Q: The target is a cell surface protein from Prymnesiophyceae, possibly just one domain of it.

Target sequence: LVPNGVIALEGGAFYECSTLTSITLPDSLTAIGDEAFFCCDYLTAVTLPDSLASISERAFGGCSALTSLTLPDSLTSIGVAAFNGCSAL

Starting nanobody, numbered sequentially: EVQLLESGGGLVQPGGSLRLSCAASGRTISKYFMAWFRQAPGKERELVSEIYRNGIIFYADSVKGRFTISRDNSKNTLYLQMNSLKPEDTAVYYCNARRWENGRLSDYWGQGTLVTVSS

Predicted structure:
């Protein structure tokens, strides 16, 4: 769903995306923008690349079905409420 | 376009309570995720609480257990019930409405209402 070579997800990229159930983000990705996966109600699994440095505000806010997420060691910042409402983690 | 008007601020003693209101006009707030922010003198604006379109709520650690966010879609109004107020809660409180649509951010702010908790 996200092309290889993308460096950053824009704010709201998958905002309220109801068709997204899982996603593997490309190895090139260093940043996930504000609310990028906000209220993705059916998202259960995300594979974060080892290159990821930042997860912005509310990036996974309201992802209540998300059961699997491993934060990479490269991560240097996590925004406010980035995982608020991720009650299945 | 959404216009937001906060009210309910004032001077209160420590341990007291206030209820802030944010009346919205122009569009219904049911489609937006809504938040309260505050800015104390000499400090950066900070998130206090927010409520998502689907009802999921966030509270900053500093207010958790003392503040309650709610909204009444029939009155197009966002509320913040503030109990057990402390001097560090002194700030201008702002209402915020935010929504992404077709890759564009709509981000609306009120003018603010002052809350002063005496020391």
């Amino acid at each position: 769903l996200v092309p290889n070579g993308v460096i950053a997800l824009e704010g709201g990229a998958f905002y309220e995306c109801s068709t997204l159930t899982s996603i593997t983000l490309p190895d090139s990705l260093t940043a996930i923008g504000d609310e990028a996966f906000f209220c993705c109600d059916y998202l259960t699994a995300v594979t974060l690349p080892d290159s990821l440095a930042s997860i912005s505000e509310r990036a996974f806010g309201g992802c209540s079905a998300l059961t699997s997420l491993t934060l990479p060691d490269s991560l240097t910042s996590i925004g406010v409420a980035a995982f608020n409402g991720c009650s299945a983690l | 376009e959404v216009q937001l008007l906060e009210s309910g601020g004032g001077l209160v003693q420590p341990g007291g309570s206030l209820r802030l209101s944010c009346a919205a006009s122009g569009r219904t707030i049911s489609k937006y995720f809504m938040a309260w922010f505050r800015q104390a003198p000499g400090k950066e604006r900070e998130l206090v609480s927010e409520i998502y379109r689907n009802g999921i709520i966030f509270y900053a650690d500093s207010v958790k257990g003392r503040f309650t966010i709610s909204r009444d879609n029939s009155k197009n109004t966002l509320y913040l019930q503030m109990n057990s107020l402390k001097p560090e809660d002194t700030a201008v409180y702002y209402c915020n409405a935010r929504r992404w649509e077709n890759g564009r951010l709509s981000d609306y702010w009120g003018q603010g209402t002052l809350v002063t908790v005496s020391s």

A: Every structure and binding outcome here is computed rather than measured.

Q: What do the nanobody substitutions Y52F, I57W, F58Y and R99H do?

A: The predicted effect is strongly negative, with no reliable bound arrangement, so the start remains the reference. There, binder Tyr52 in CDR2 lies against target Phe38, Cys39, Gly61 and Gly62 and hydrogen-bonds to Asn84. Phenylalanine lacks its hydroxyl, which may matter, but the other substitutions could contribute.

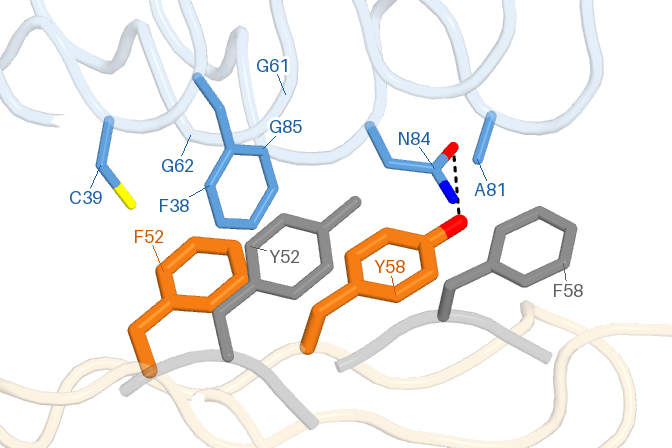
Y52F and F58Y near target Phe38 and Asn84, with old side chains gray, new ones orange and target residues blue. Only one of the repeated predictions is pictured each time, with dashes for its possible hydrogen bonds; some don't hold up in repeat predictions, and the text doesn't count them.

Q: What about F33L, N54D, G55K and F58N?

A: This variant comes out far behind in the prediction and cannot be placed confidently. It replaces two binder rings: Phe33 in CDR1, against target Phe38 and Arg58, and Phe58 in CDR2, against target Val80, Ala81 and Asn84. It also adds charges to CDR2, so no single cause stands out.

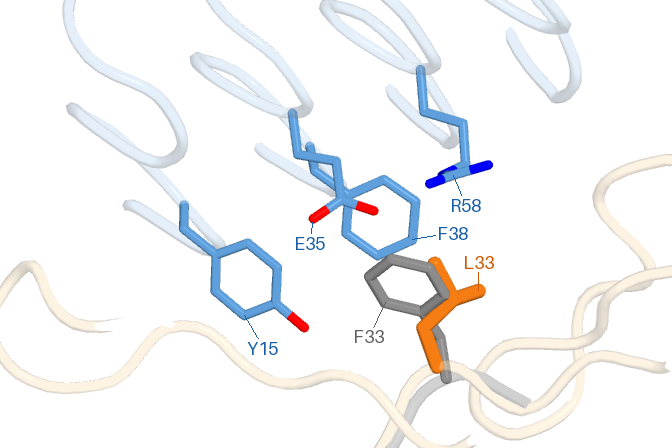
F33L near target Phe38 and Arg58.

Q: And R53S, I56V and F58N, all in CDR2?

A: The predicted effect is positive, and all three enter the reference. Binder Ser53 hydrogen-bonds to target Glu16, replacing arginine's salt bridge. Val56 keeps target Gly85 but loses Gly62, while Asn58 keeps only target Asn84.

Elsewhere, binder Tyr52 gains packing against target Arg58, and binder Asn54 meets target Cys39 and hydrogen-bonds to Asp41. Losses include the salt bridge from binder Arg98 to target Asp34. The smaller side chains may together let the loop settle better.

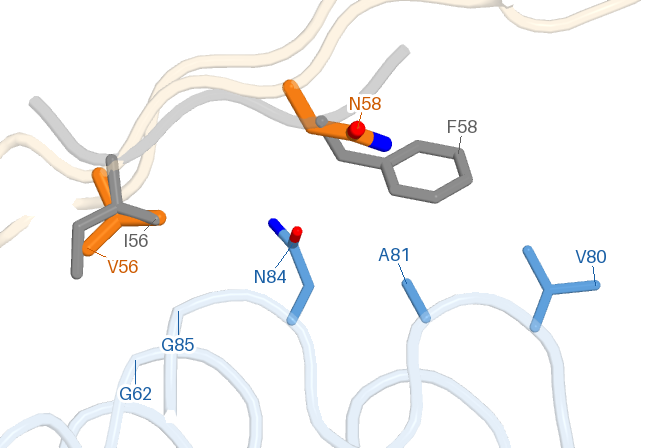
I56V and F58N near target Gly62, Asn84 and Gly85.

Q: How do F33Q, Y52T, N54D and R98S fare?

A: They fall far behind in the prediction, without a dependable placement. The aromatic rings covering target Phe38 and Arg58 give way to smaller polar groups, and serine cannot replace binder Arg98's salt bridge to target Glu35. Any of these losses could matter, as could the new aspartate.

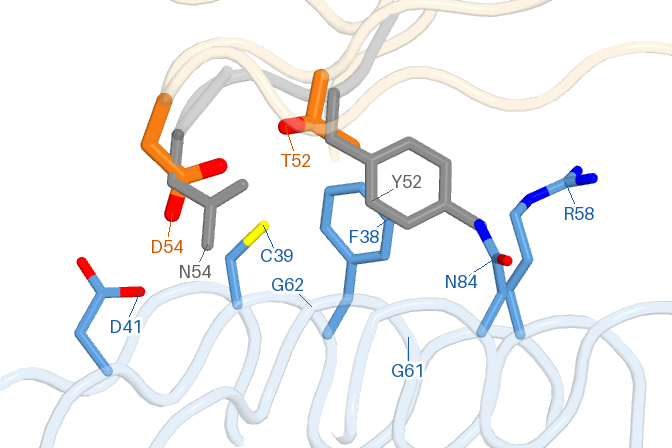
Y52T and N54D near target Phe38, Cys39 and Asp41, overlaid on the reference pose.

Q: What happens with E50S, I57Q, R98D and R99K?

A: The predicted effect is sharply negative, and no trustworthy complex emerges. In the reference, binder Glu50, Arg98 and Arg99 form salt bridges with target Arg58, Glu35 and Glu16, respectively. Removing the first charge and reversing the second plausibly spoils that pairing.

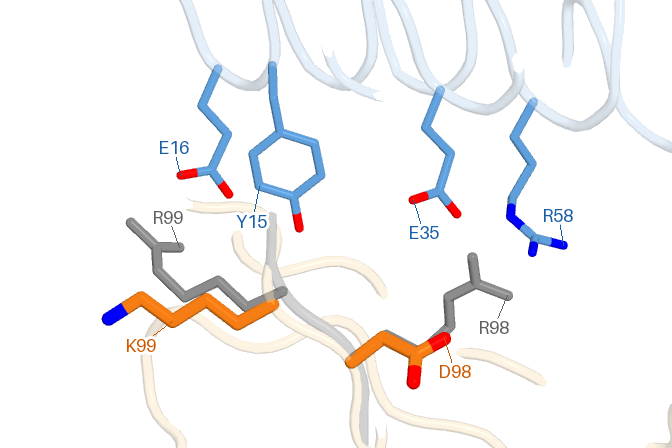
R98D and R99K near target Glu16 and Glu35, overlaid on the reference pose.

Q: And N58D alone?

A: It comes out far behind in the prediction, with its placement unresolved. Binder Asn58 rests against target Asn84. Aspartate is similar in size, so its charge or missing hydrogen-bond donor may be responsible, though this modest contact does not explain so large a drop.

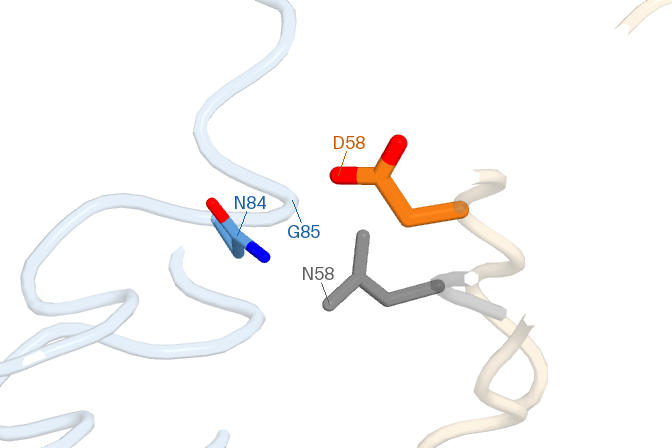
N58D near target Asn84 and Gly85.

Q: What do E50R, N54H and W100M give?

A: A large negative predicted effect, with no convincing bound structure. Binder Arg50 would face the like-charged target Arg58. The variant also replaces Asn54, hydrogen-bonded to target Asp41 and the Gly62 backbone, and Trp100 in CDR3, which covers target Gly11, Gly12, Tyr15 and Glu35. Their separate costs are unknown.

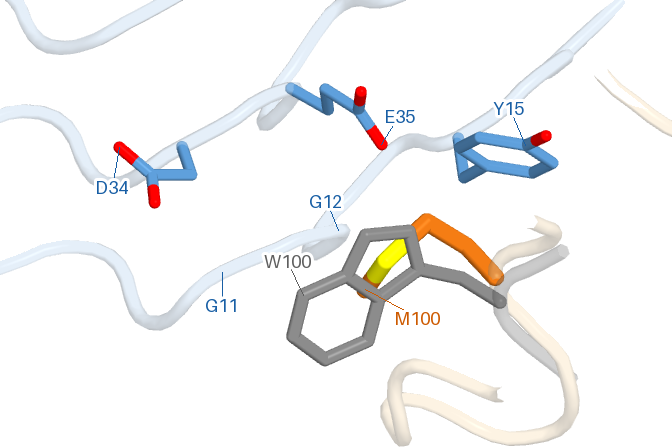
W100M near target Gly11, Gly12 and Tyr15, overlaid on the reference pose.

Q: How about K31R, W100F, G103L and S106Y?

A: This variant comes out ahead in the prediction and becomes the reference. Binder Phe100 covers the same patch as tryptophan without the hydrogen bond to target Glu35, suggesting that bond is dispensable. Leu103 newly grazes target Glu10 through Ala13, Arg31 only brushes target Glu16 as lysine does, and Tyr106 makes no lasting contact. Binder Tyr52 loses its packing against target Asn84. No substitution can be credited individually.

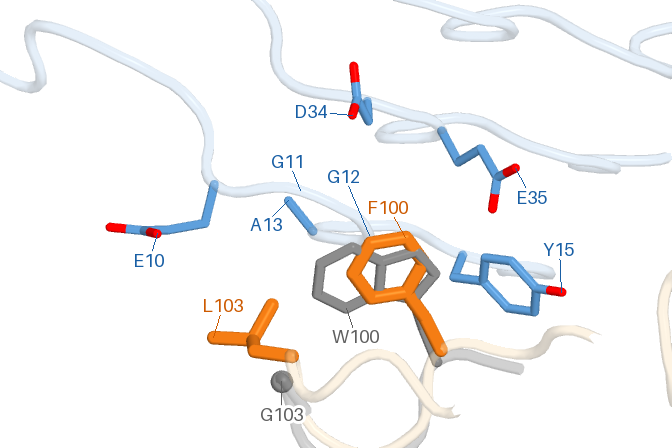
W100F and G103L near target Glu10 through Ala13, Tyr15 and Glu35.

Q: What about Y52F, V56L, R99A and L103I?

A: The prediction puts them far behind and leaves the binding geometry uncertain. Alanine cannot reproduce binder Arg99's packing against target Tyr15 or its salt bridge to Glu16. Binder Tyr52 again loses its hydroxyl, and Leu56 adds bulk beside target Gly85, so several causes are possible.

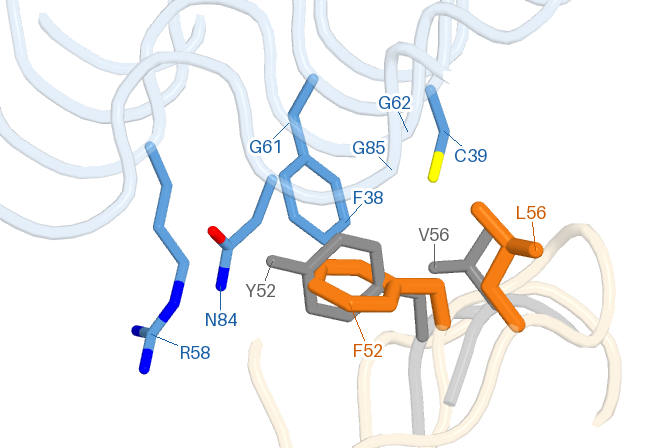
Y52F and V56L near target Phe38, Asn84 and Gly85.

Q: And F33D, N58Q and R98K?

A: The predicted effect is heavily negative, with no reliable complex. Binder Asp33 would put a charge against the nonpolar ring of target Phe38, probably a poor match. The other substitutions conserve chemistry but alter reach toward target Asn84 and Glu35, and may also hurt.

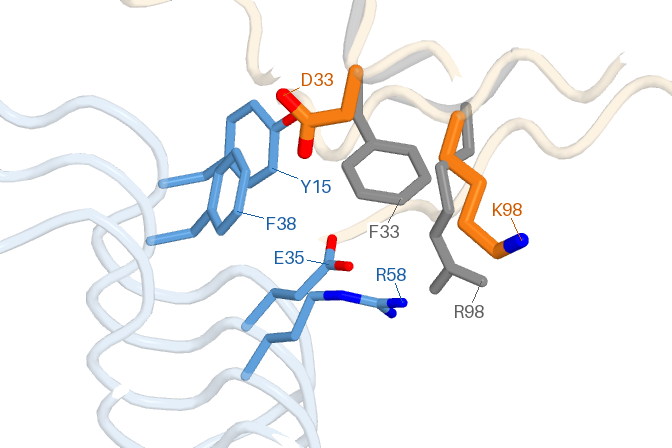
F33D and R98K near target Glu35, Phe38 and Arg58, overlaid on the reference pose.

Q: What does F33V do by itself?

A: It comes out behind in the prediction. Binder Val33 still meets target Phe38 but loses phenylalanine's contact with target Arg58. Valine is hydrophobic, yet apparently too short to reach both.

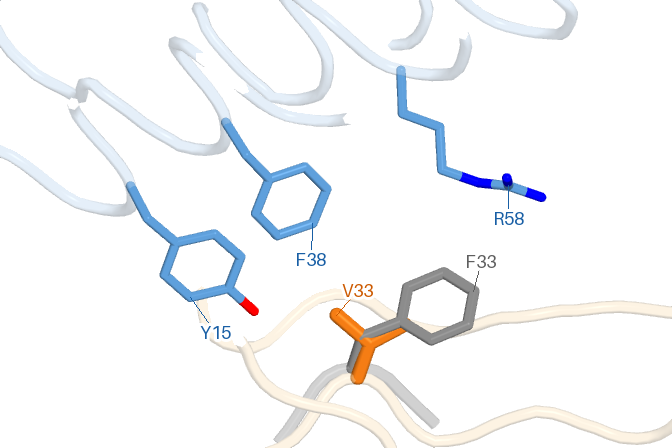
F33V near target Tyr15, Phe38 and Arg58.

Q: How do R31K, S53P and V56A compare?

A: They land far behind in the prediction, lacking a credible placement. Proline removes the hydroxyl of binder Ser53, which hydrogen-bonds to target Glu16, and may distort CDR2 by restricting its backbone. Alanine also offers target Gly85 less surface than valine does.

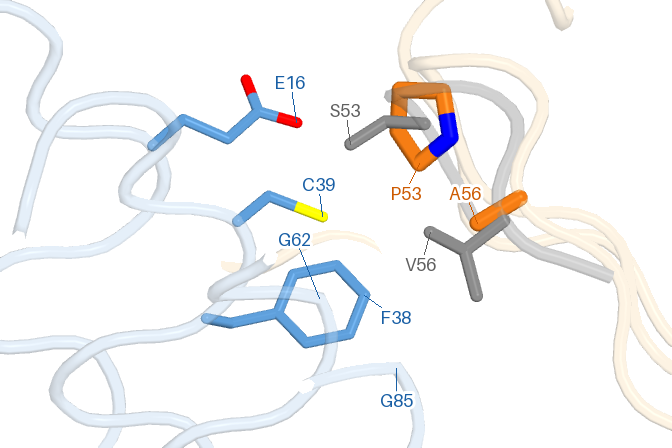
S53P and V56A near target Glu16 and Gly85, overlaid on the reference pose.

Q: What about N54D, F100W and L103G?

A: The predicted effect is strongly negative, and the bound arrangement is uncertain. Trp100 and Gly103 both occur in earlier references, so suspicion falls on N54D, though it is not isolated. It would turn a neutral hydrogen-bond partner of target Asp41 into a repelling charge that also cannot donate to the target's Gly62 backbone.

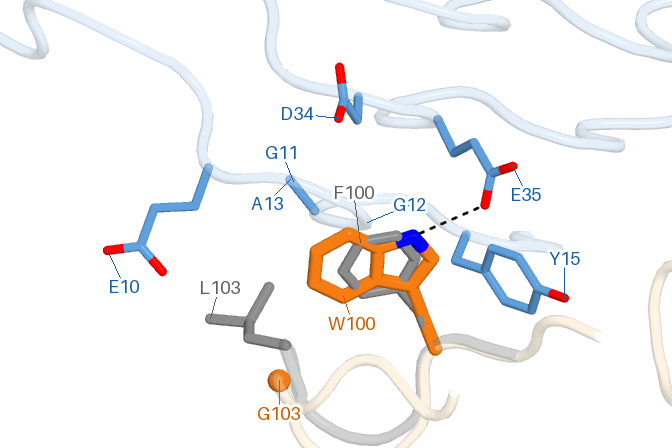
F100W and L103G near target Gly11, Gly12, Tyr15 and Glu35.

Q: And R31F, E50H and Y52L?

A: This variant trails far behind in the prediction, with no dependable fit. Histidine cannot supply binder Glu50's negative charge to target Arg58, and leucine lacks the broad ring that binder Tyr52 spreads over the target's Phe38 and Gly61 patch. Both changes plausibly contribute.

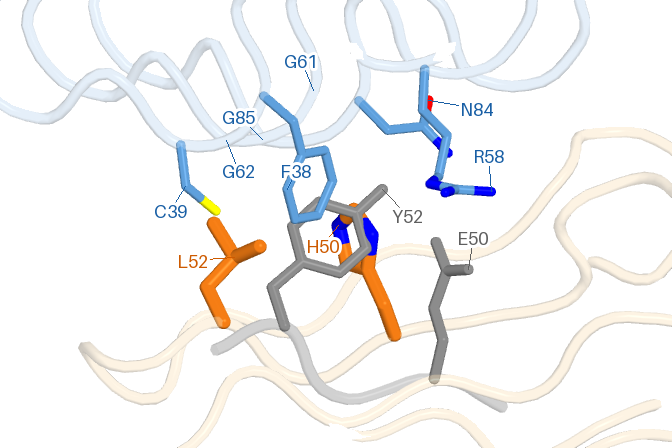
Y52L and E50H near target Phe38, Arg58 and Gly61.

Q: What does F33L do alone?

A: The predicted effect is positive, and Leu33 joins the reference. Like phenylalanine and unlike valine, it reaches both target Phe38 and Arg58. Binder Tyr52 regains packing against target Asn84, and binder Arg98 adds packing against target Glu35. Leucine may offer enough reach while leaving its neighbours room. The earlier setback containing F33L therefore probably reflects its companion substitutions or different background.

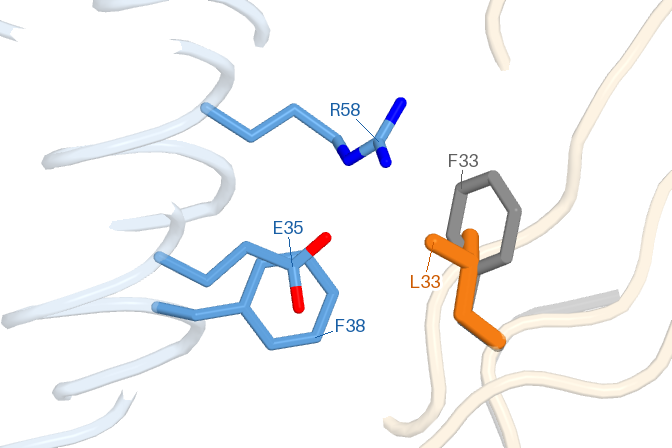
F33L near target Glu35, Phe38 and Arg58.

Q: How does F100S fare?

A: It comes out far behind in the prediction. Binder Ser100 retains target Tyr15 but loses Gly11, Gly12 and Glu35, and binder Tyr52 no longer packs against target Asn84. Glycines expose backbone that a flat ring can cover, and small, polar serine seems unable to do so.

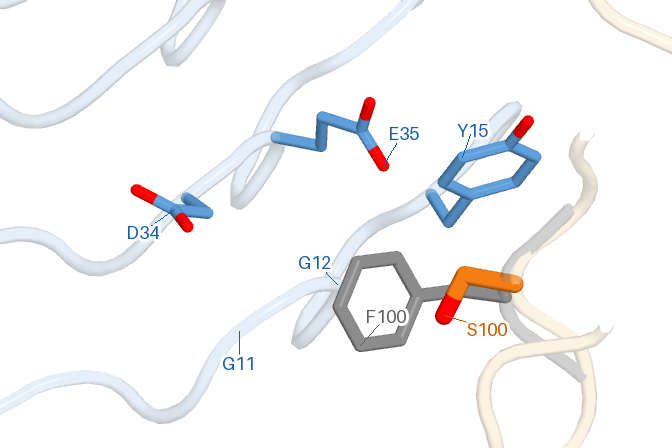
F100S near target Gly11, Gly12, Tyr15 and Glu35.

Q: And F100V?

A: The predicted effect is negative, though less severe than with serine. Binder Val100 likewise keeps only target Tyr15. Its hydrophobicity may soften the loss without replacing the ring's breadth.

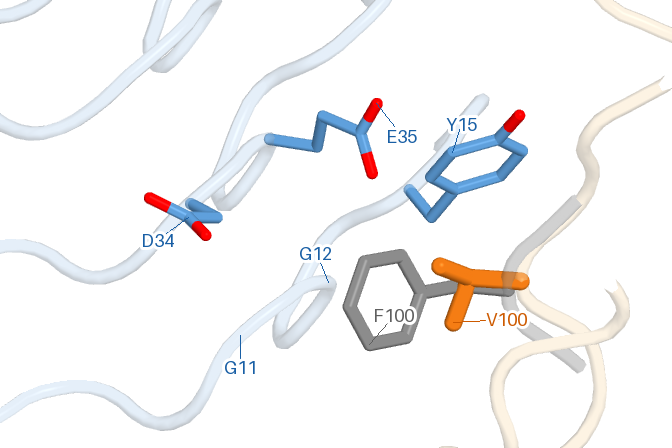
F100V near target Gly11, Gly12, Tyr15 and Glu35.

Q: Which design is best overall?

A: The reference carrying K31R, F33L, R53S, I56V, F58N, W100F, G103L and S106Y. It comes out far ahead of the start in the prediction, with moderate confidence in its modelled interface.

Its sequence: EVQLLESGGGLVQPGGSLRLSCAASGRTISRYLMAWFRQAPGKERELVSEIYSNGVINYADSVKGRFTISRDNSKNTLYLQMNSLKPEDTAVYYCNARRFENLRLYDYWGQGTLVTVSS

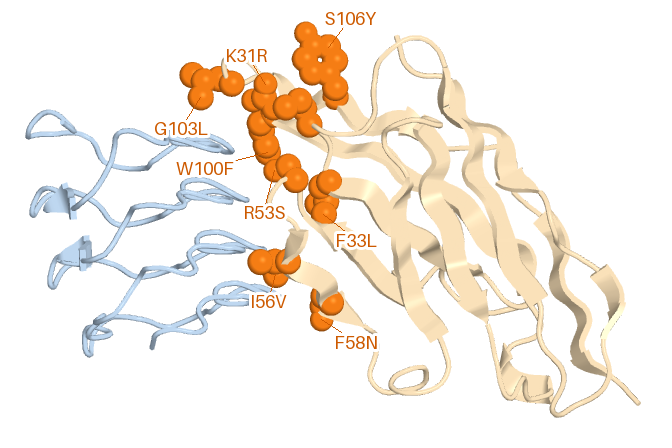
The final complex, with the target pale blue, the binder pale orange and side chains that differ from the start as orange spheres.

Q: What does this target want from a binder?

A: The predictions favor leucine at binder position 33, reaching target Phe38 and Arg58, an aromatic ring at 100, covering target Gly11, Gly12, Tyr15 and Glu35, and neutral asparagine over aspartate at 58. Single substitutions support these preferences.

Less directly, they favor keeping binder Tyr52 as a broad central contact, Ser53 and Asn54 as hydrogen-bond partners for target Glu16 and Asp41, and Val56 against target Gly85. Binder Glu50, Arg98 and Arg99 supply the charges matching target Arg58, Glu35 and Glu16.

They disfavor short side chains at binder positions 33 and 100, aspartate at 58 and probably 54, and, more tentatively, proline at 53 or removing those paired charges.